# Designing a nanobody against a short chain dehydrogenase

The target is a short chain dehydrogenase from Saliniramus fredricksonii. Its binding site combines a short strand, neighbouring loops and helices rich in alanine and leucine, with a few charged side chains among them.

Target sequence: MAEFAGRAGGIDAVFAKAGMGLSAPGTDAGDPEEWERMVRVNVLGVLWTVKAAMPHLKQRVGHLLLTGSAAGRRHIPGSVYGASKWFVHGYGGNLSEEMKLFGGRCTIIAPGMVDTPFFDEPKPDKLKPEDVARAALFALDSDPRCGVNEIFLMPTQ

Starting nanobody: QVQLVESGGGLVQAGGSLRLSCAASGRTSSIYAMGWFRQAPGKEREFVAAIIWIGGRTYYADSVKGRFTISRDNAKNTVYLQMNSLKPEDTAVYYCAATDLGITLLDVEELYAYWGQGTQVTVSS

This is the structural model for those sequences.
């Protein structure tokens, strides 16, 4: 019952919590130093975190959740940030195959816009953190024979 | 960066109760789960309890089940550990910890990135 650990924390502020966003869109207006920090957080940070967790995941036959994004599934003009999410989706898919070798699972939760306190103004017609949390819990509560590899969520508006 | 500050420790008689608090500040929106670990003199640090921030699902070490309750106050970014029916063997430094890693292994201390300074709990016979 409670022994299935729920896993949805950092998802409620996806743009801020799942990584670092960028202050300006596009290649022309982008700041290369900001890009470097973003890649360190969104790409290398994921690699380092998973590397640290892997021995434990193998020993305990664990389940890993990664925060993707709609920006990792859509081509968005000017979205250098989005490229970092394409990396997460590619790596997470490969992780699912890698972890399958010991019965472990990797799930990517990929939301669109989520109404969180990190935005300067409320976004009442967008996803809520609760929507993302419910998706994450669905994956974590699935029978071990069932690999929920990705859950993609978009606001209807 | 997330900073964690524990409070509420102290001296209590066996059978008594204490409530520990852990206030989180900084980039708290990245927190996936928070938990409590404890370390008695001369022993390894051990898992006590954890709570997943969204949804509030809780997990307990067998040694504290039924006596300790972990809870959260989202508005205050604070996690509480209500410790009832305290025993001398509960004497330890209690550490609050947080992880931004979505994972099922909430009792593995190596997977917690952020740690408080600890608060002493002493249970006298």
């Amino acid at each position: 019952m409670a022994e299935f650990a729920g896993r949805a924390g950092g998802i409620d502020a996806v743009f801020a919590k799942a990584g670092m966003g960028l202050s300006a869109p596009g290649t022309d207006a982008g700041d290369p130093e900001e890009w470097e920090r973003m890649v360190r957080v969104n790409v290398l940070g994921v690699l380092w975190t998973v590397k640290a967790a892997m021995p434990h995941l193998k020993q305990r036959v664990g389940h890993l959740l990664l925060t993707g994004s709609a920006a990792g599934r859509r081509h968005i003009p000017g979205s250098v940030y989005g490229a970092s999410k394409w990396f997460v989706h590619g790596y997470g898919g490969n992780l699912s195959e890698e972890m399958k070798l010991f019965g472990g699972r990797c799930t990517i939760i990929a939301p669109g816009m989520v109404d969180t306190p990190f935005f300067d103004e409320p976004k009442p017609d967008k996803l809520k953190p609760e929507d993302v949390a419910r998706a994450a819990l669905f994956a974590l509560d699935s029978d071990p024979r069932c690999g929920v590899n990705e859950i993609f969520l978009m606001p209807t508006q | 960066q997330v900073q964690l500050v524990e409070s509420g420790g102290g001296l209590v008689q066996a059978g008594g109760s204490l409530r520990l608090s852990c206030a989180a500040s900084g980039r708290t929106s990245s927190i996936y789960a928070m938990g409590w670990f404890r370390q008695a003199p001369g022993k390894e640090r051990e898992f006590v309890a954890a709570i997943i921030w969204i949804g509030g699902r809780t997990y307990y070490a067998d040694s504290v089940k039924g006596r300790f309750t972990i809870s959260r106050d989202n508005a205050k970014n604070t996690v509480y550990l209500q410790m009832n029916s305290l025993k001398p063997e509960d004497t330890a430094v209690y550490y609050c910890a947080a992880t931004d890693l979505g994972i099922t292994l909430l009792d593995v201390e190596e997977l917690y990135a952020y740690w408080g300074q600890g608060t002493q709990v002493t249970v006298s016979s």

All structures and outcomes here are computed predictions, untested by experiment. Numbering is sequential along each chain and follows no antibody scheme.

Initially, the binder's CDR3 loop forms backbone hydrogen bonds with the target strand at His63 and Leu65, and rests against the helix bearing His56, Leu57 and Arg60. Each candidate is compared with the parent sequence, the best design so far. All swaps are in the binder.

## Y32D and I103L

What happens with aspartate in CDR1 and leucine in CDR3?

Prediction: The pair is deleterious. In the parent, Tyr32 grazes target Leu65 and Leu140, while Ile103 lies against target Leu57. The candidate cannot be placed reliably. A charge among leucines may be costly, but either swap could be responsible.

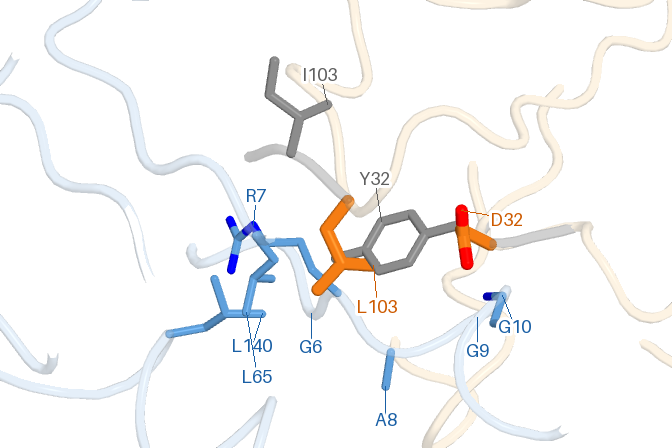
Y32D and I103L overlaid on the parent pose near Leu65 and Leu140, with old side chains gray, new ones orange and target residues blue. Each close-up shows one of several predicted models, with close polar atoms joined by dashes; the text counts only contacts that most of the models share.

## G102A

What does adding a methyl group to Gly102 in CDR3 do?

Prediction: Binding is expected to be weaker. Gly102 shares a backbone hydrogen bond with target Leu65, and with alanine no dependable pose emerges. Such a close approach between backbones may favor having no side chain.

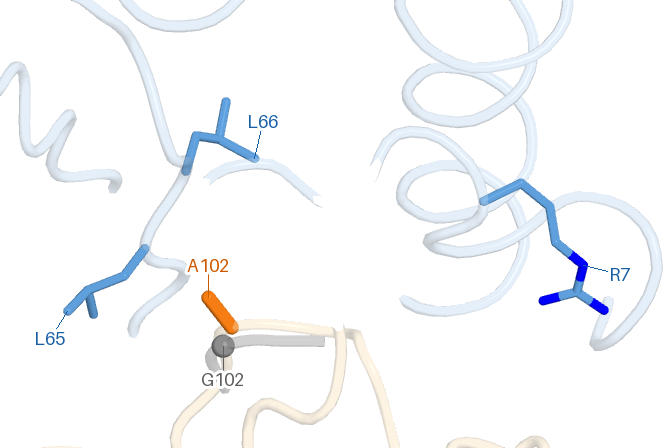
G102A beside target Arg7, Leu65 and Leu66.

## G102V and T104E

How do valine and glutamate fare along this stretch of CDR3?

Prediction: The candidate ranks lower. Gly102 and Thr104 pair with the target backbone at Leu65 and His63 respectively, whereas the new residues have no trustworthy placement. Either could disturb that pairing.

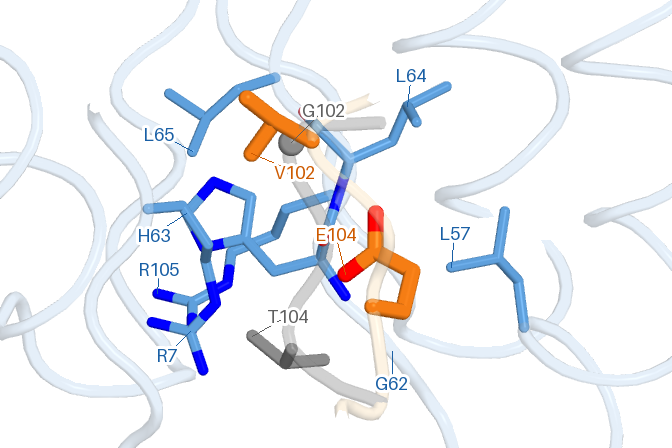
G102V and T104E overlaid on the parent pose along target His63, Leu64 and Leu65.

## I31T and L111D

Suppose two hydrophobic residues become polar: what follows?

Prediction: Together the swaps are damaging. Ile31 in CDR1 only brushes target Gly10, while Leu111 in CDR3 covers target Ala53 and His56. The new arrangement is uncertain, though aspartate seems a poor substitute on that helical patch.

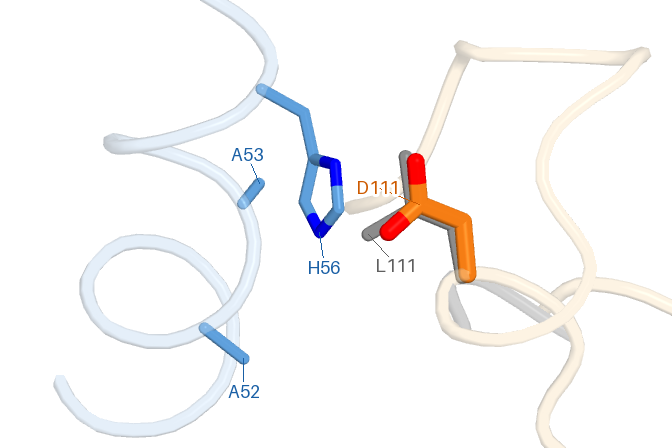
L111D overlaid on the parent pose by target Ala52, Ala53 and His56.

## T104S and L105V

What if two adjacent CDR3 side chains each lose a carbon?

Prediction: The combination is beneficial and becomes the parent sequence. The pose shifts, yet Ser104 keeps threonine's hydrogen bonding and packing with target His63. Val105, like leucine, meets target His56, Leu57 and Arg60. These unchanged contacts do not explain the gain, although valine's preference for an extended backbone might contribute.

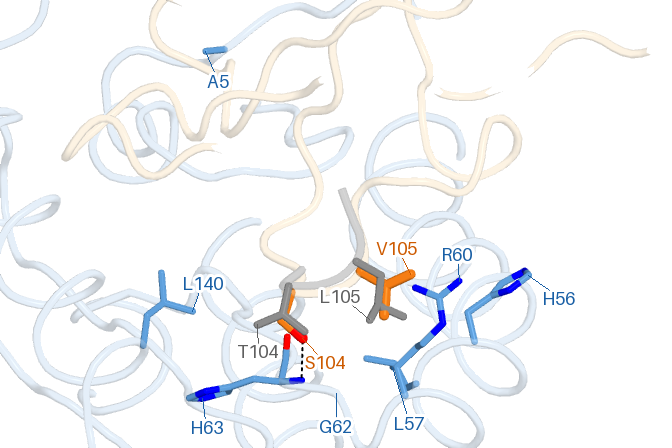
T104S and L105V with target His56, Leu57, Arg60 and His63.

## L101W

How does tryptophan compare with Leu101 in CDR3?

Prediction: Modelled binding is weaker. Leucine sits against target Thr49, and tryptophan leaves the binder without a reliable pose. Its large, rigid ring system may not fit there.

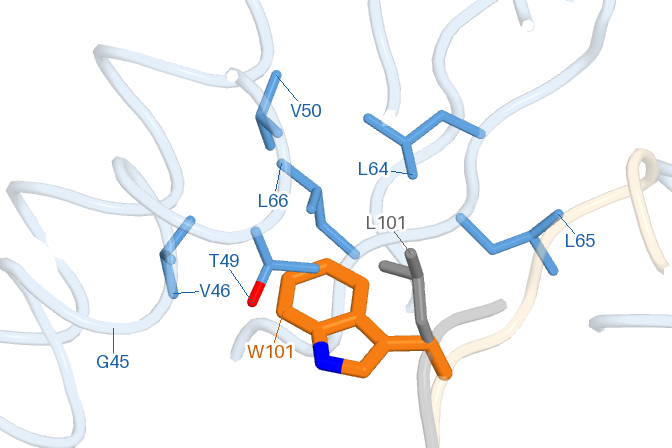
L101W near target Val46, Thr49 and Leu64.

## S29V and Y32F

What comes of making CDR1 more hydrophobic?

Prediction: This candidate ranks higher, and both swaps are carried forward. Ser29 skims target Ala13 and Val14, whereas Val29 meets target Pro117 in a shifted pose. Phe32 keeps tyrosine's contact with target Leu140 but not with Phe15, and binder Arg27 gains packing against target Phe118. Nonpolar side chains plausibly suit these surfaces, though neither swap can be credited alone.

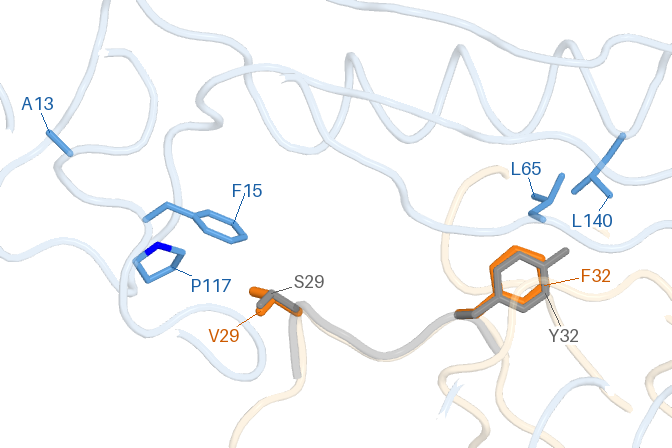
S29V and Y32F with target Ala13, Phe15, Pro117 and Leu140.

## F32Y and G102F

What if tyrosine returns while Gly102 becomes phenylalanine?

Prediction: The pair is deleterious. Tyr32 still touches target Leu140. Phe102 retains the backbone bond to target Leu65 and adds packing against Leu65 and Ala136, while binder Ile52 reaches target Leu137. The added contacts do not explain the loss, but the accompanying shift in pose may carry a cost.

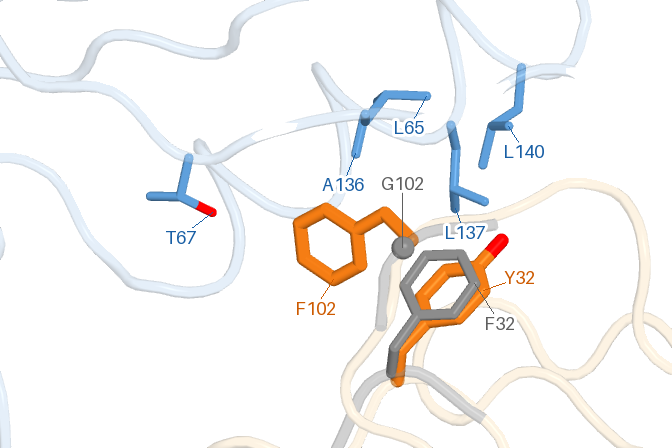
F32Y and G102F among target Leu65, Ala136, Leu137 and Leu140.

## I103P and L111Y

How does CDR3 respond to proline and tyrosine?

Prediction: The candidate ranks far lower. The parent sets Ile103 against target Leu57 and Leu111 against target Ala53 and His56, but this candidate has no credible pose. Proline could distort the strand pairing, or tyrosine could crowd the helix.

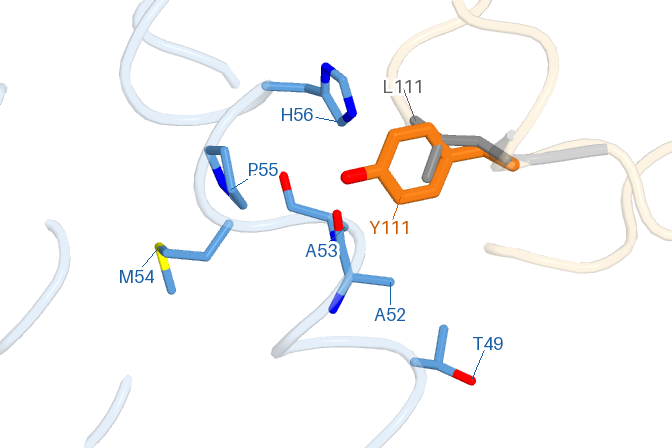
L111Y overlaid on the parent pose near target Ala52, Ala53 and His56.

## I103L

What does leucine at position 103 do on its own?

Prediction: The swap is severely damaging. The side chain leaves target Leu57 for Ala53 and Leu64. As the pose moves, binder Phe32 loses target Leu140 and binder Val105 loses target His56. Leucine and isoleucine are isomers, so the position of the branch appears to matter.

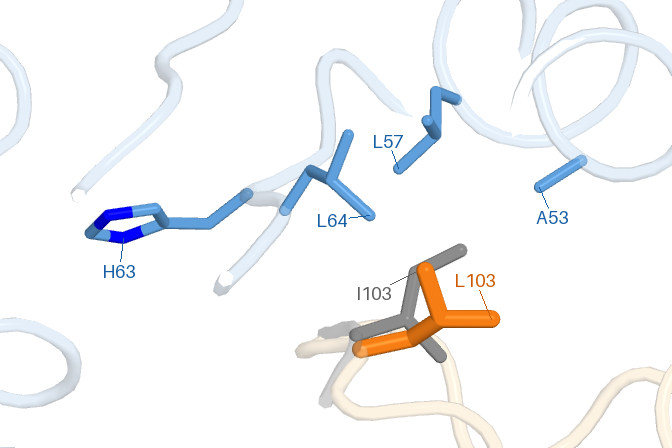
I103L with target Ala53, Leu57, His63 and Leu64.

## S104L and V105I

What about larger hydrophobic residues at positions 104 and 105?

Prediction: The candidate is expected to bind more weakly. In a shifted pose, Ile105 keeps valine's partners, but Leu104 trades serine's hydrogen bonding and packing at target His63 for contact with target Leu140. Lost strand pairing is the likely cost, though the swaps are not separated.

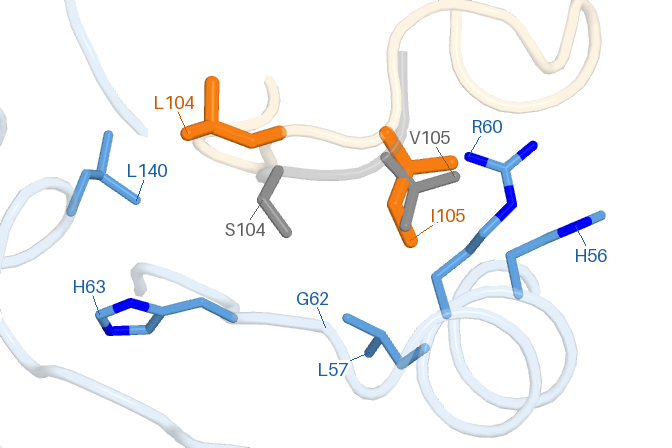
S104L and V105I near target His56, Arg60, His63 and Leu140.

## S104T

How does the original threonine compare with serine now?

Prediction: Threonine is advantageous and rejoins the parent sequence. Hydrogen bonding and packing with target His63 persist, while the pose shifts and binder Arg27 loses target Phe118. The contacts offer no clear reason for the gain; threonine's branched side chain may favor a strand conformation.

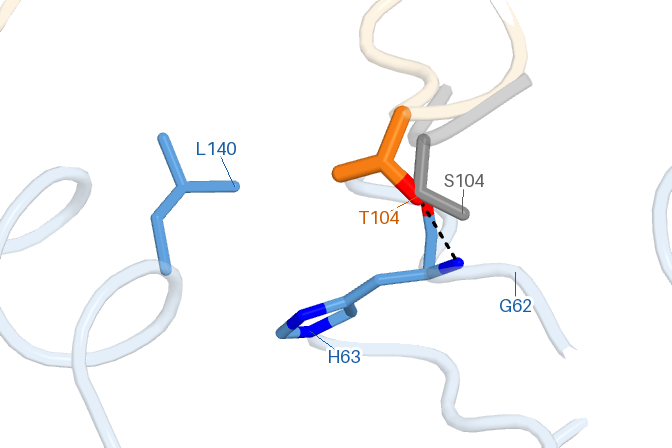
S104T by target Gly62, His63 and Leu140, with the old binder overlaid on the new pose.

## F32L

What happens when Phe32 stays hydrophobic but loses its ring?

Prediction: Computed binding is much weaker. Phenylalanine leans on target Leu140, whereas the leucine candidate cannot be positioned with confidence. A broad, flat ring may fill this space better.

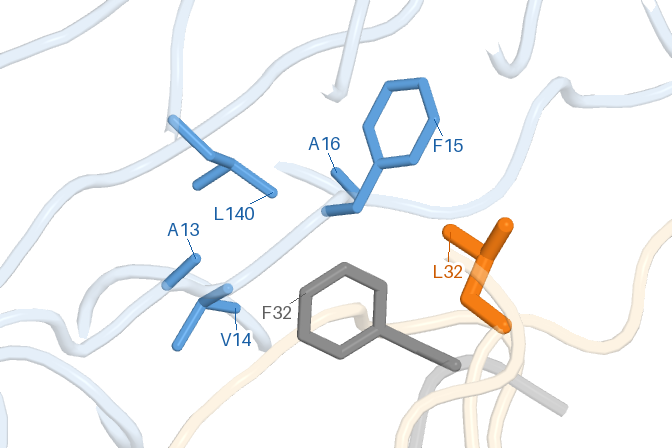
F32L near target Ala13, Phe15 and Leu140.

## V29F and G102F

What do new phenylalanines in both CDR1 and CDR3 bring?

Prediction: The pair is strongly deleterious. Val29 in the current parent has a backbone hydrogen bond with target Ala13; Phe29 instead lies against target Thr116 and Pro117. Phe102 keeps its bond to target Leu65 and touches Leu65 and Ala136. The pose shifts, and binder Asp100 loses its packing and salt bridge with target Lys17. These losses may outweigh the new packing.

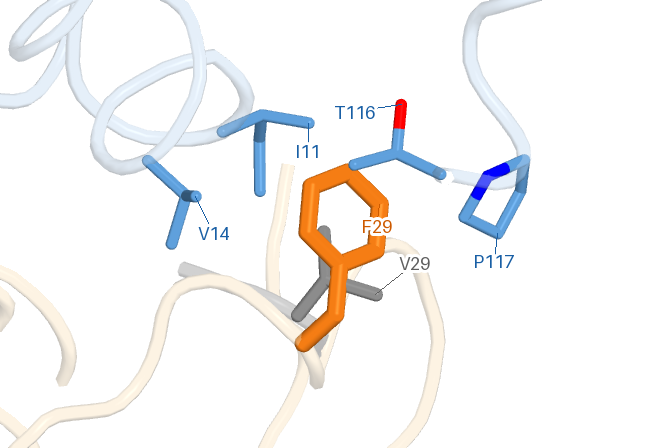
V29F near target Thr116 and Pro117, with the old binder overlaid on the new pose.

## F32R

How does arginine fare at position 32?

Prediction: It ranks far lower. Phe32 contacts target Leu140, and no reliable pose remains with arginine. A charged, flexible side chain probably matches this nonpolar patch poorly.

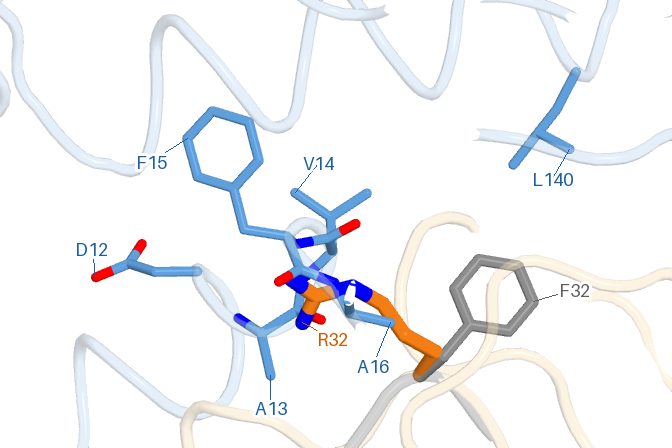
F32R overlaid on the parent pose near target Asp12, Phe15 and Leu140.

## L101I

What does moving the side-chain branch at position 101 do?

Prediction: The candidate is expected to bind more tightly, and the swap is kept. Both residues rest against target Thr49, so the contacts leave the gain unexplained. Isoleucine may favor an extended backbone while avoiding tryptophan's bulk.

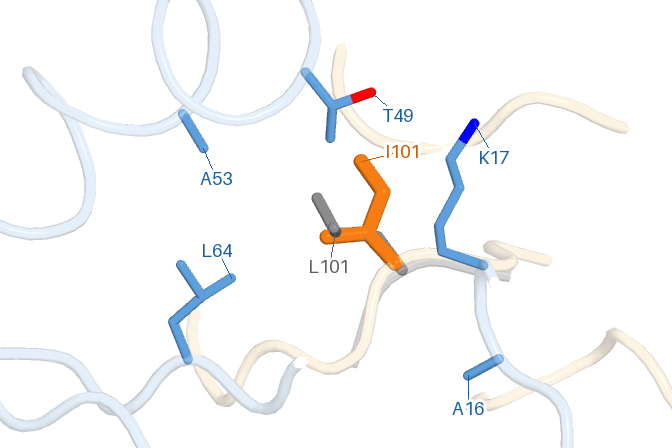
L101I with target Thr49, Ala53 and Leu64.

## G102F

What does phenylalanine at position 102 do alone?

Prediction: It is highly damaging. The backbone bond to target Leu65 survives, and the ring meets target Ala13, Val14, Lys17 and Leu65 in a shifted pose. Since alanine also ranks below glycine, this position may need glycine's small size or backbone freedom more than extra packing.

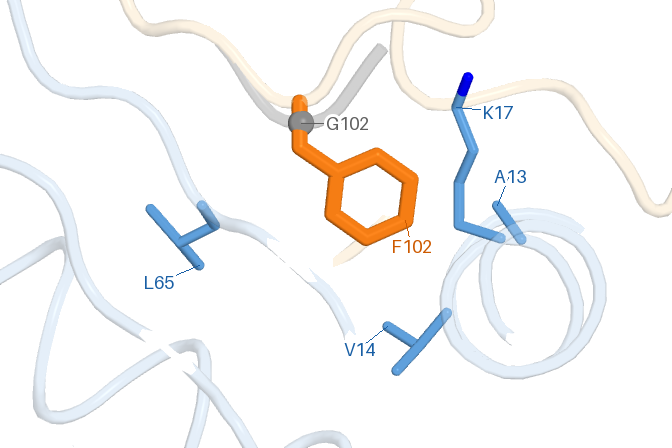
G102F among target Ala13, Val14, Lys17 and Leu65.

## S29V, Y32F, L101I and L105V together

The best design overall carries these four swaps. It ranks far higher than the start, and its interface is predicted with confidence.

Final sequence: QVQLVESGGGLVQAGGSLRLSCAASGRTVSIFAMGWFRQAPGKEREFVAAIIWIGGRTYYADSVKGRFTISRDNAKNTVYLQMNSLKPEDTAVYYCAATDIGITVLDVEELYAYWGQGTQVTVSS

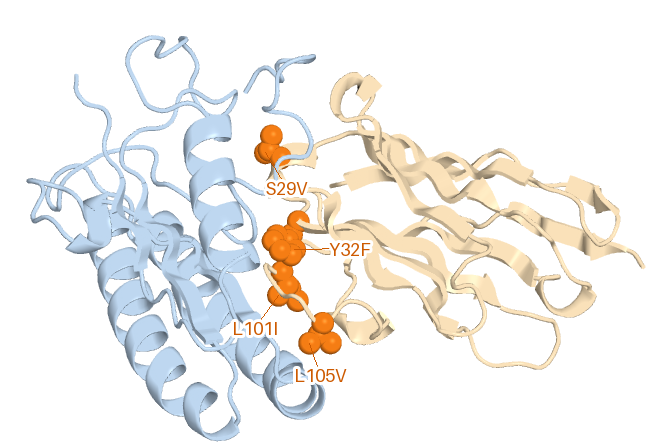
The final complex, target pale blue and binder pale orange, with side chains that differ from the start as orange spheres.

What, then, does this target want? The predictions favor a CDR3 that pairs with its strand, with glycine at 102 opposite target Leu65 and threonine at 104 opposite target His63. Around these, they favor hydrophobic side chains branched close to the backbone: binder Ile101 on target Thr49, Ile103 on Leu57, and Val105 on His56, Leu57 and Arg60.

In CDR1, the favored design places aromatic Phe32 against target Ala13 and Leu140, and compact Val29 against target Phe15. It retains binder Leu111 on the helix and Ile54 on target Ala133 and Leu137. Binder Arg57, Asp100 and Asp107 form salt bridges with target Asp141, Lys17 and Arg60 respectively, although no swap tests them directly.

The predictions disfavor replacing Gly102, putting tryptophan at 101 or leucine at 103, and removing the ring at 32. They also caution against added bulk that gains packing while displacing backbone hydrogen bonds or a salt bridge.